Side-chain replacements in a minibinder against a DUF306 protein

The target was a DUF306 domain-containing protein from Hydrogenimonas.

Target sequence: MIFSLLFGALFFAGCAGTSGPLPVSHTGLCSDRLYGVKWKVVMIDNDTVSLKRAPFVTFSADGKIGGFGGCNSFFGEASVTETAIDFIKIGSTRRFCSGERGVVERRLFSVLKGTKWWQFDEDDNLVIFDDEHRIVLVKSGR

Starting binder sequence: GDDDMYDFLKEMLSEKHAYEAMKLVQKIEKQANKGNKKKMQKYLKKLKKVIKGKLPKKENQDLADMFLDNMEDYVEDILDD

Predicted complex (target, then binder):
Amino acid sequence: MIFSLLFGALFFAGCAGTSGPLPVSHTGLCSDRLYGVKWKVVMIDNDTVSLKRAPFVTFSADGKIGGFGGCNSFFGEASVTETAIDFIKIGSTRRFCSGERGVVERRLFSVLKGTKWWQFDEDDNLVIFDDEHRIVLVKSGR
Amino acid sequence: GDDDMYDFLKEMLSEKHAYEAMKLVQKIEKQANKGNKKKMQKYLKKLKKVIKGKLPKKENQDLADMFLDNMEDYVEDILDD
């Protein structure tokens, strides 16, 4: 019983879901896996995102982010640590979309605010979450 | 909104060229709202020239590529409507 709890704590202690050696990187950090990847948003809270053109987020090592919210392109700043992402500010283009595209974009942008935890799941998907919200993102091309 | 876009562009461009690029983004948005696909593509081409032609530092190339790729995706999404 006690050993199971300690093993569970070790399960939470790192970059979960990694199945092989990290890419060659000057820092060797789990957060290095975030950069240079189009992270397709496939779930917001308990709702699957099924837009014809999926939203996505891209992180840069210099603290910039960009992507597509479902209707508009967005750009901004986020500070990344080994446990958290602090979404500092987001600007976007101003196209109006009614229906699901608009709803998904508003929901996504509401999650891309403030400080969130992040981790990789068992399938190497990116999960970004806090006490109220959760989004699941997959590498582009899956 | 527009202030956040301008601040983002100033990270890689001079103040003058960031303003010029922002005005081109606004023109793309205006034509998107009117459904004028040809003018959107025209202004996107001009935007690419300003950003690629006026980078004061090589180190901003990756940021410029990210911005332009996202703007191309935005325009392509509208053209596919």

All structures and outcomes described here were computed, and none was measured.

1. Changing binder Asp4 to Glu, Leu63 to Arg and Met66 to Leu left the prediction about level with the start. Glu4 lay closer against target Lys89, Ile90 and Gly91, Arg63 formed a salt bridge with target Asp62, and Leu66 reached target Thr58. The added contacts brought no net benefit, so the starting design remained the running best.

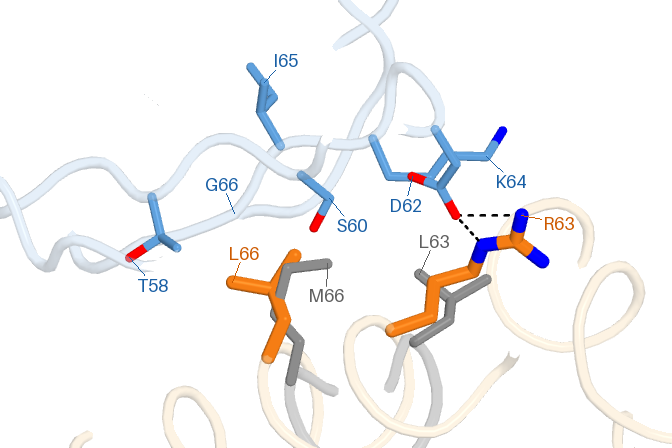
Binder Met66 to Leu and Leu63 to Arg near target Thr58, Asp62 and Lys64, with old side chains gray, new ones orange and target residues blue. Throughout, dashed lines are the polar contacts of just the one model drawn; the text goes by what most predictions agree on, which may be fewer bonds.

2. Binder Asp4 to Asn gave a better predicted binder, which became the running best. Where Asp had only grazed the target, Asn rested against its Lys89 and Ile90 and hydrogen-bonded to the Ile90 backbone. An amide can donate a hydrogen bond that a carboxylate cannot, which may explain why Asn helped when the variant containing Glu had not.

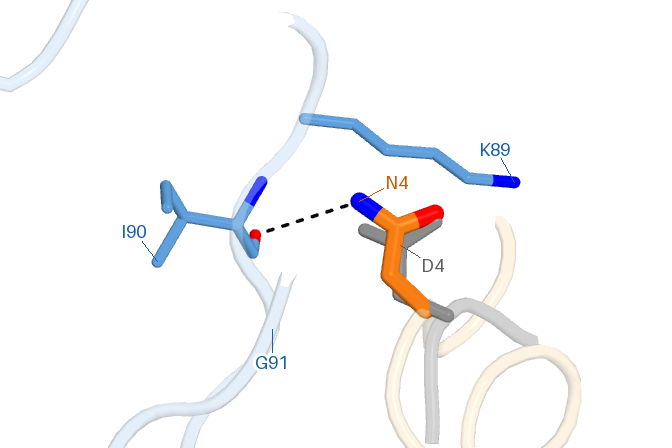
Binder Asp4 to Asn beside target Lys89, Ile90 and Gly91.

3. With binder Asn70 to Ile, the design came out far ahead in the prediction, and the replacement was kept. Ile retained the contacts with target Phe56, Gly67 and Phe75 and the backbone hydrogen bond to Ser73, and added Gly66. A hydrocarbon side chain probably suited the space between two aromatic rings much better than an amide, which is costly to remove from water.

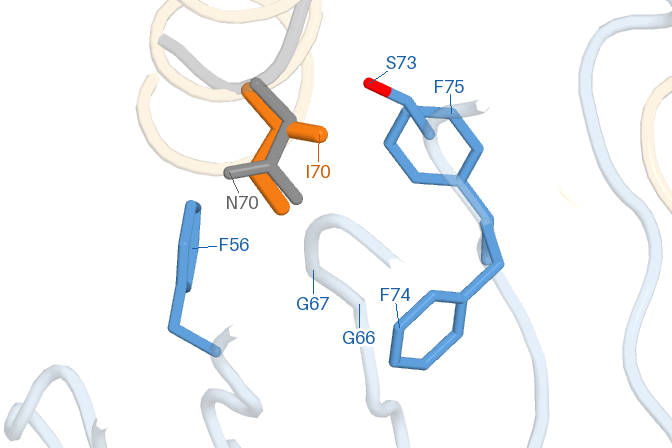
Binder Asn70 to Ile among target Phe56, Gly66, Gly67 and Phe75.

4. Binder Glu11 to Asp and Asn60 to Arg were together predicted to be advantageous, and both were carried forward. Like Glu, Asp11 paired with target Lys64 while sitting near the negative charge of target Glu77. Arg60 made a salt bridge to target Asp62, where Asn had lacked a lasting partner. That bridge was a plausible source of the gain, though neither replacement was tested alone.

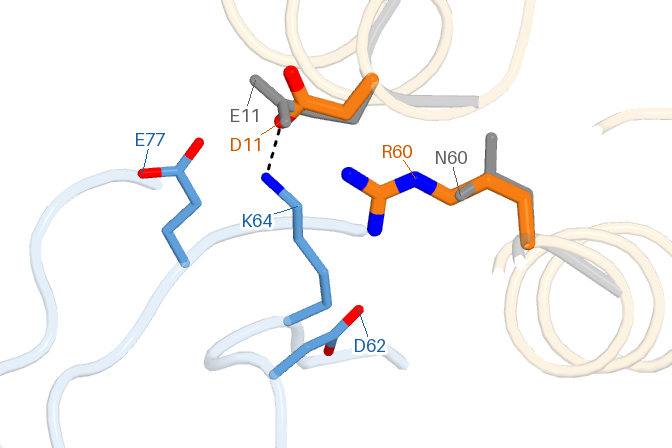
Binder Glu11 to Asp and Asn60 to Arg with target Asp62, Lys64 and Glu77.

5. Binder Leu63 to Val was predicted to be tolerated, without a gain, and was not kept. The shorter side chain still met target Lys64, suggesting that this contact did not need the full reach of Leu.

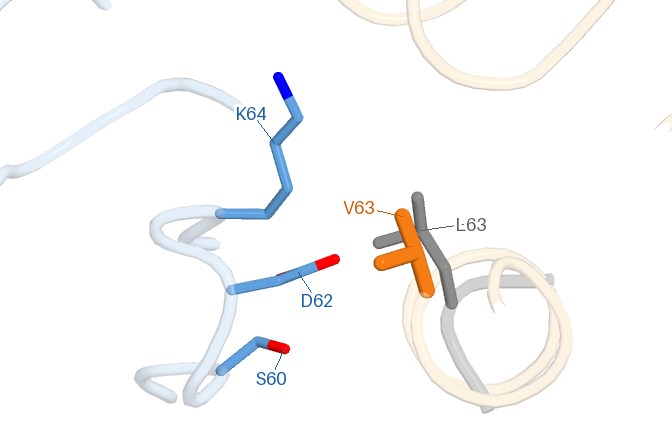
Binder Leu63 to Val near target Asp62 and Lys64.

6. Trimming binder Ile78 to Val made little difference to the prediction, and the running best stood. Both residues lay against target Arg95, so the extra carbon of Ile seemed dispensable.

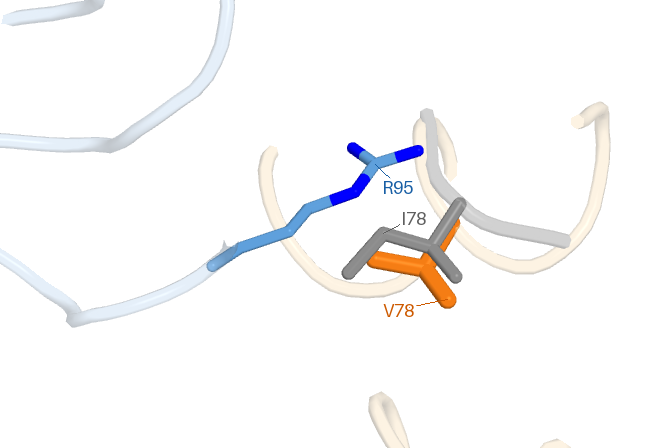
Binder Ile78 to Val next to target Arg95.

7. A variant combining binder Leu63 to Met, Met71 to His and Ile78 to Val was a far poorer predicted binder and was dropped. Positions 63 and 78 kept their partners, but His71 touched only target Phe75, whereas Met had also reached Thr93. Because Val78 had been tolerated alone, suspicion fell on the other two, especially the rigid, polar His on a largely nonpolar patch.

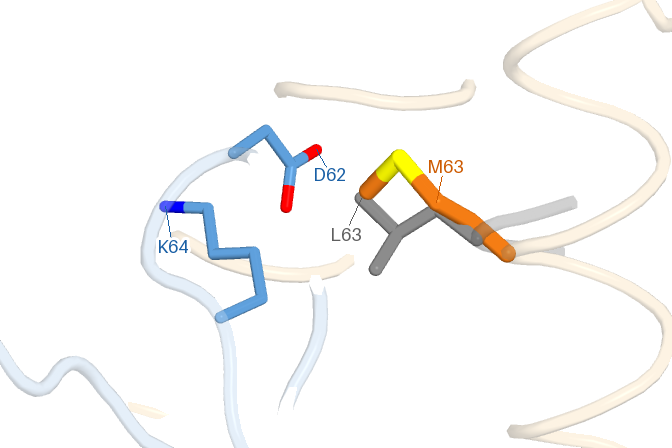
Binder Leu63 to Met beside target Asp62 and Lys64.

8. Binder Asp7 to Glu, Phe8 to Leu and Leu63 to His came out far behind the running best in the prediction. Glu7 preserved the salt bridge to target Lys89, and His63 gained a hydrogen bond to target Asp62. Leu8 left target Lys64 and picked up Glu77, Lys89 and Ile90. Meanwhile, binder Met5 lost target Phe75 and binder Ile70 lost target Phe56. Removing the Phe8 ring may have disturbed the packing more widely, although the three effects could not be separated.

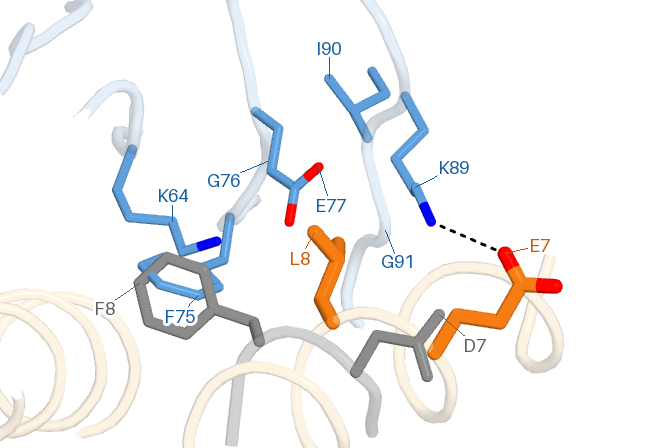
Binder Phe8 to Leu and Asp7 to Glu near target Lys64, Phe75, Glu77 and Lys89.

9. Binder Tyr74 to Phe was about even with the running best by the score and was set aside. The ring still touched target Asn72, Ser73, Thr93 and Arg95, implying that the hydroxyl contributed little.

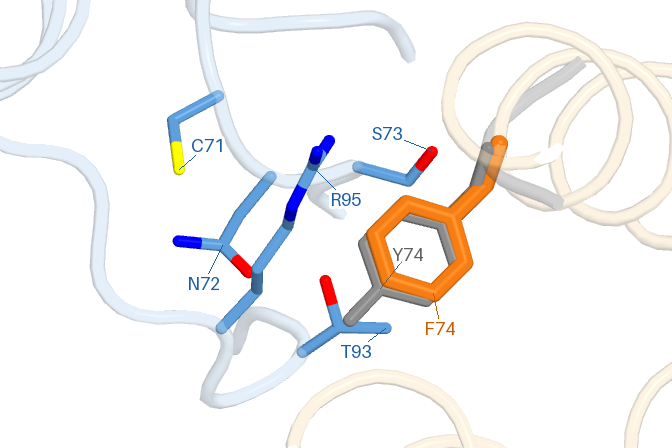
Binder Tyr74 to Phe with target Asn72, Ser73, Thr93 and Arg95.

10. Binder Gly1 to Ser, Phe8 to Lys and Phe67 to Leu were predicted to be severely damaging as a set and were discarded. The complex could not be modelled reliably, leaving the new contacts unknown. Both original rings had leaned on target Phe75, so swapping one for a charge and shrinking the other plausibly broke up a hydrophobic cluster.

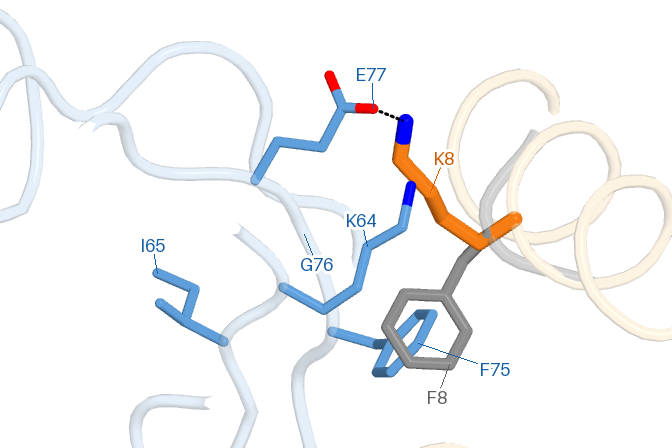
Binder Phe8 to Lys, shown with target Lys64, Phe75 and Gly76.

11. The prediction hardly moved for binder Met5 to Ile, leaving the running best in place. Ile kept target Phe75 and Ser92 and exchanged Thr93 for Gly91, apparently an even trade between nonpolar side chains.

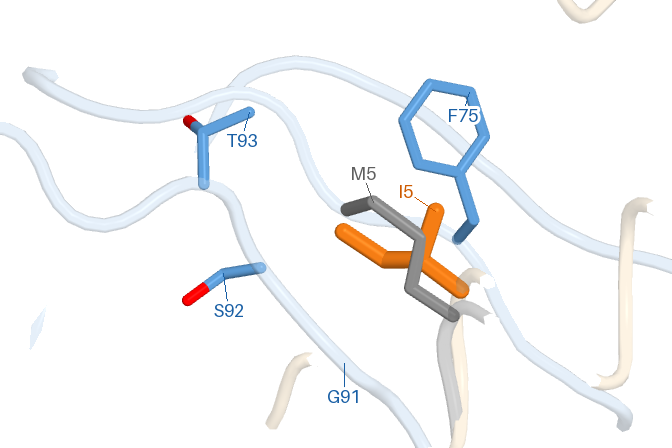
Binder Met5 to Ile near target Phe75, Gly91, Ser92 and Thr93.

12. Combining binder Met5 to Ile, Tyr74 to Phe and Ile78 to Val produced a design superior by the score, and it became the running best. Each residue made the same contacts as when tried alone: Ile5 shifted to target Gly91, while Phe74 and Val78 both stayed on target Arg95. Small benefits, individually too faint to register, may have added up, but the contacts did not explain the gain.

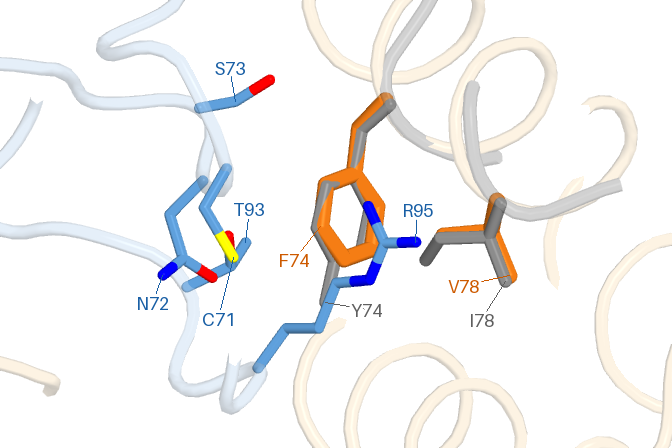
Binder Tyr74 to Phe and Ile78 to Val beside target Asn72, Thr93 and Arg95.

13. Binder Glu29 to Asp and Glu76 to Trp were expected neither to help nor to hurt, and were not adopted. Asp29 added contact with target Arg94, including a hydrogen bond to its backbone. Glu76 had only brushed target Arg53, and Trp found no consistent partner, so its large ring seemingly went unused.

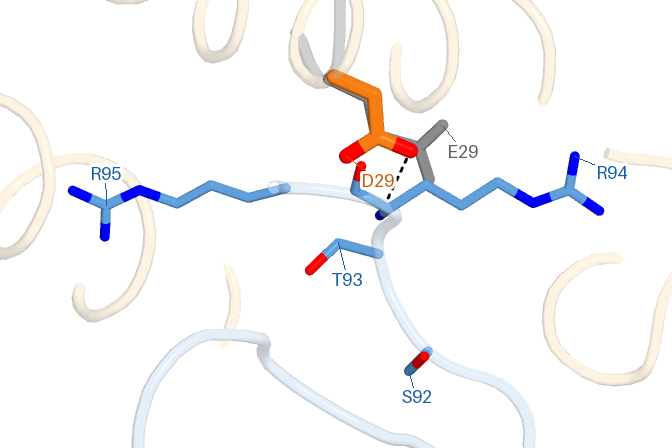
Binder Glu29 to Asp near target Thr93 and Arg94.

14. Changing binder Asn4 to Gln and Ile5 to Gln gave a poorer predicted binder, which was rejected. Gln4 lost the hydrogen bond to the target Ile90 backbone, suggesting that the amide had to sit at the length Asn provided. Gln5 kept target Phae75's ring as a neighbor but lost Gly91 and Ser92, and brought a polar group to a nonpolar contact. Either replacement could have caused the decline.

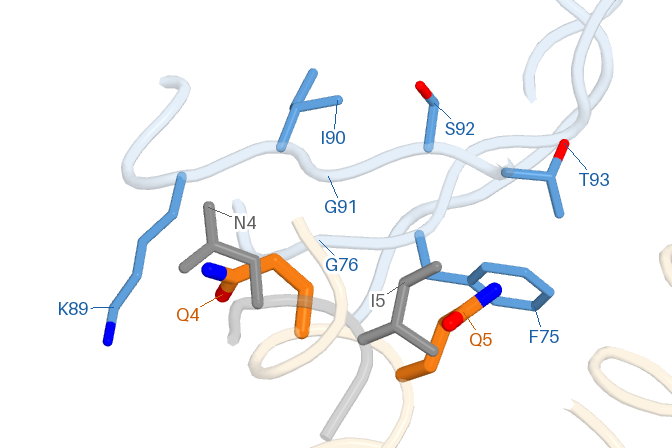
Binder Asn4 to Gln and Ile5 to Gln with target Phe75, Ile90, Gly91 and Ser92.

15. Binder Asp2 to Phe and Ile70 to Leu were predicted to be tolerated but did not displace the running best. Leu70 reproduced the contacts of Ile, consistent with a site that accepts either aliphatic shape. Phe2 gave up the salt bridge to target Arg94, but binder Asp3 took it over, perhaps masking the loss.

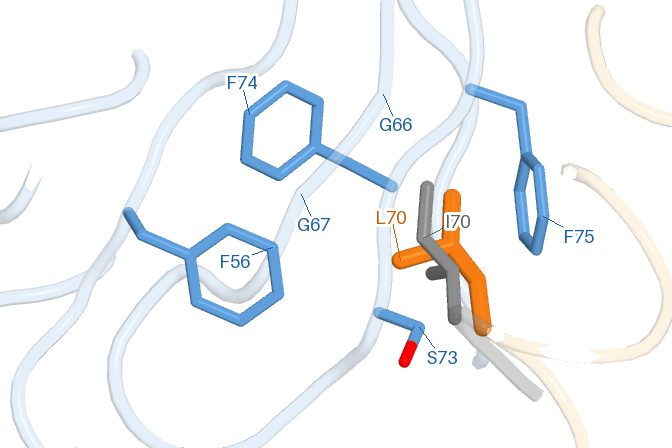
Binder Ile70 to Leu among target Phe56, Gly66, Gly67 and Phe75.

16. A variant with binder Glu29 to Thr, Leu44 to Phe and Asp73 to Glu came out ahead in the prediction and became the running best. Thr29 touched target Arg94 and Arg95 as well as Thr93. Glu73 traded a salt bridge with target Lys38 for one with Arg53 and settled against Phe56 and Phe68, probably helped by its extra methylene. Position 44 had no persistent target contact before or after. The new contacts at 29 and 73 offered the likeliest explanation, though no replacement was isolated.

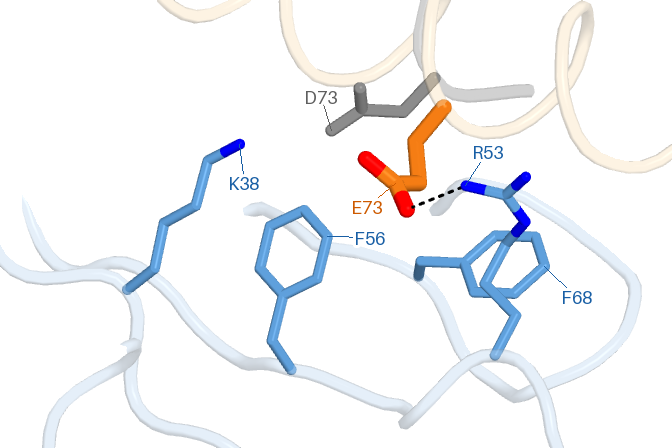
Binder Asp73 to Glu near target Lys38, Arg53, Phe56 and Phe68.

17. Binder Asn33 to Gln left the prediction essentially unchanged and was not kept. Gln held the hydrogen bond to the backbone of target Phe96 but lost the one to Arg94, which therefore appeared to matter little.

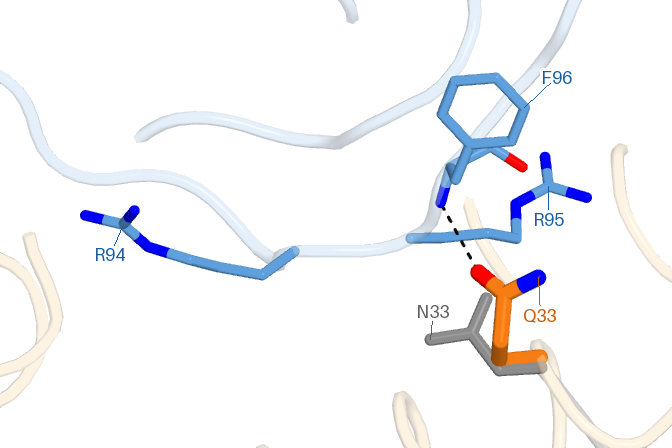
Binder Asn33 to Gln beside target Arg94, Arg95 and Phe96.

The overall best was variant 16, a far better predicted binder than the start, with a confidently modelled interface. It carried Asp4 to Asn, Met5 to Ile, Glu11 to Asp, Glu29 to Thr, Leu44 to Phe, Asn60 to Arg, Asn70 to Ile, Asp73 to Glu, Tyr74 to Phe and Ile78 to Val.

Final binder sequence: GDDNIYDFLKDMLSEKHAYEAMKLVQKITKQANKGNKKKMQKYFKKLKKVIKGKLPKKERQDLADMFLDIMEEFVEDVLDD

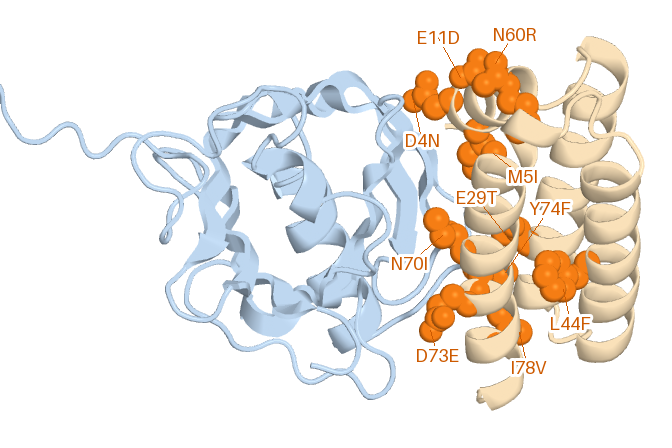
The final complex, with the target pale blue, the binder pale orange and side chains that differ from the start as orange spheres.

The predictions favored a nonpolar cluster around target Phe75, built from binder Ile5 and Phe8 on the first helix and Phe67, Ile70 and Met71 on the fourth. The clearest preference was for an aliphatic residue at binder position 70, either Ile or apparently Leu. Beside the cluster, they favored binder Asn4 for its hydrogen bond to the target Ile90 backbone, and accepted Phe or Tyr at 74 and Val or Ile at 78.

Around the edge, the favored design matched the target's charges. Binder Glu73, Asp77, Asp80 and Asp81 faced the basic patch of target Arg53, Arg95 and Arg101, while binder Asp2, Asp7 and Asp11 paired with target Arg94, Lys89 and Lys64, respectively. Binder Thr29 and Asn33 met the target loop from Thr93 to Phe96. Binder Arg60 was retained, although its salt bridge was not among the final contacts.

The predictions argued against removing the rings at binder positions 8 and 67, placing polar residues at 5, 70 or 71, and lengthening Asn4. Except for position 70, those warnings came from variants with several replacements, so each is less certain taken alone.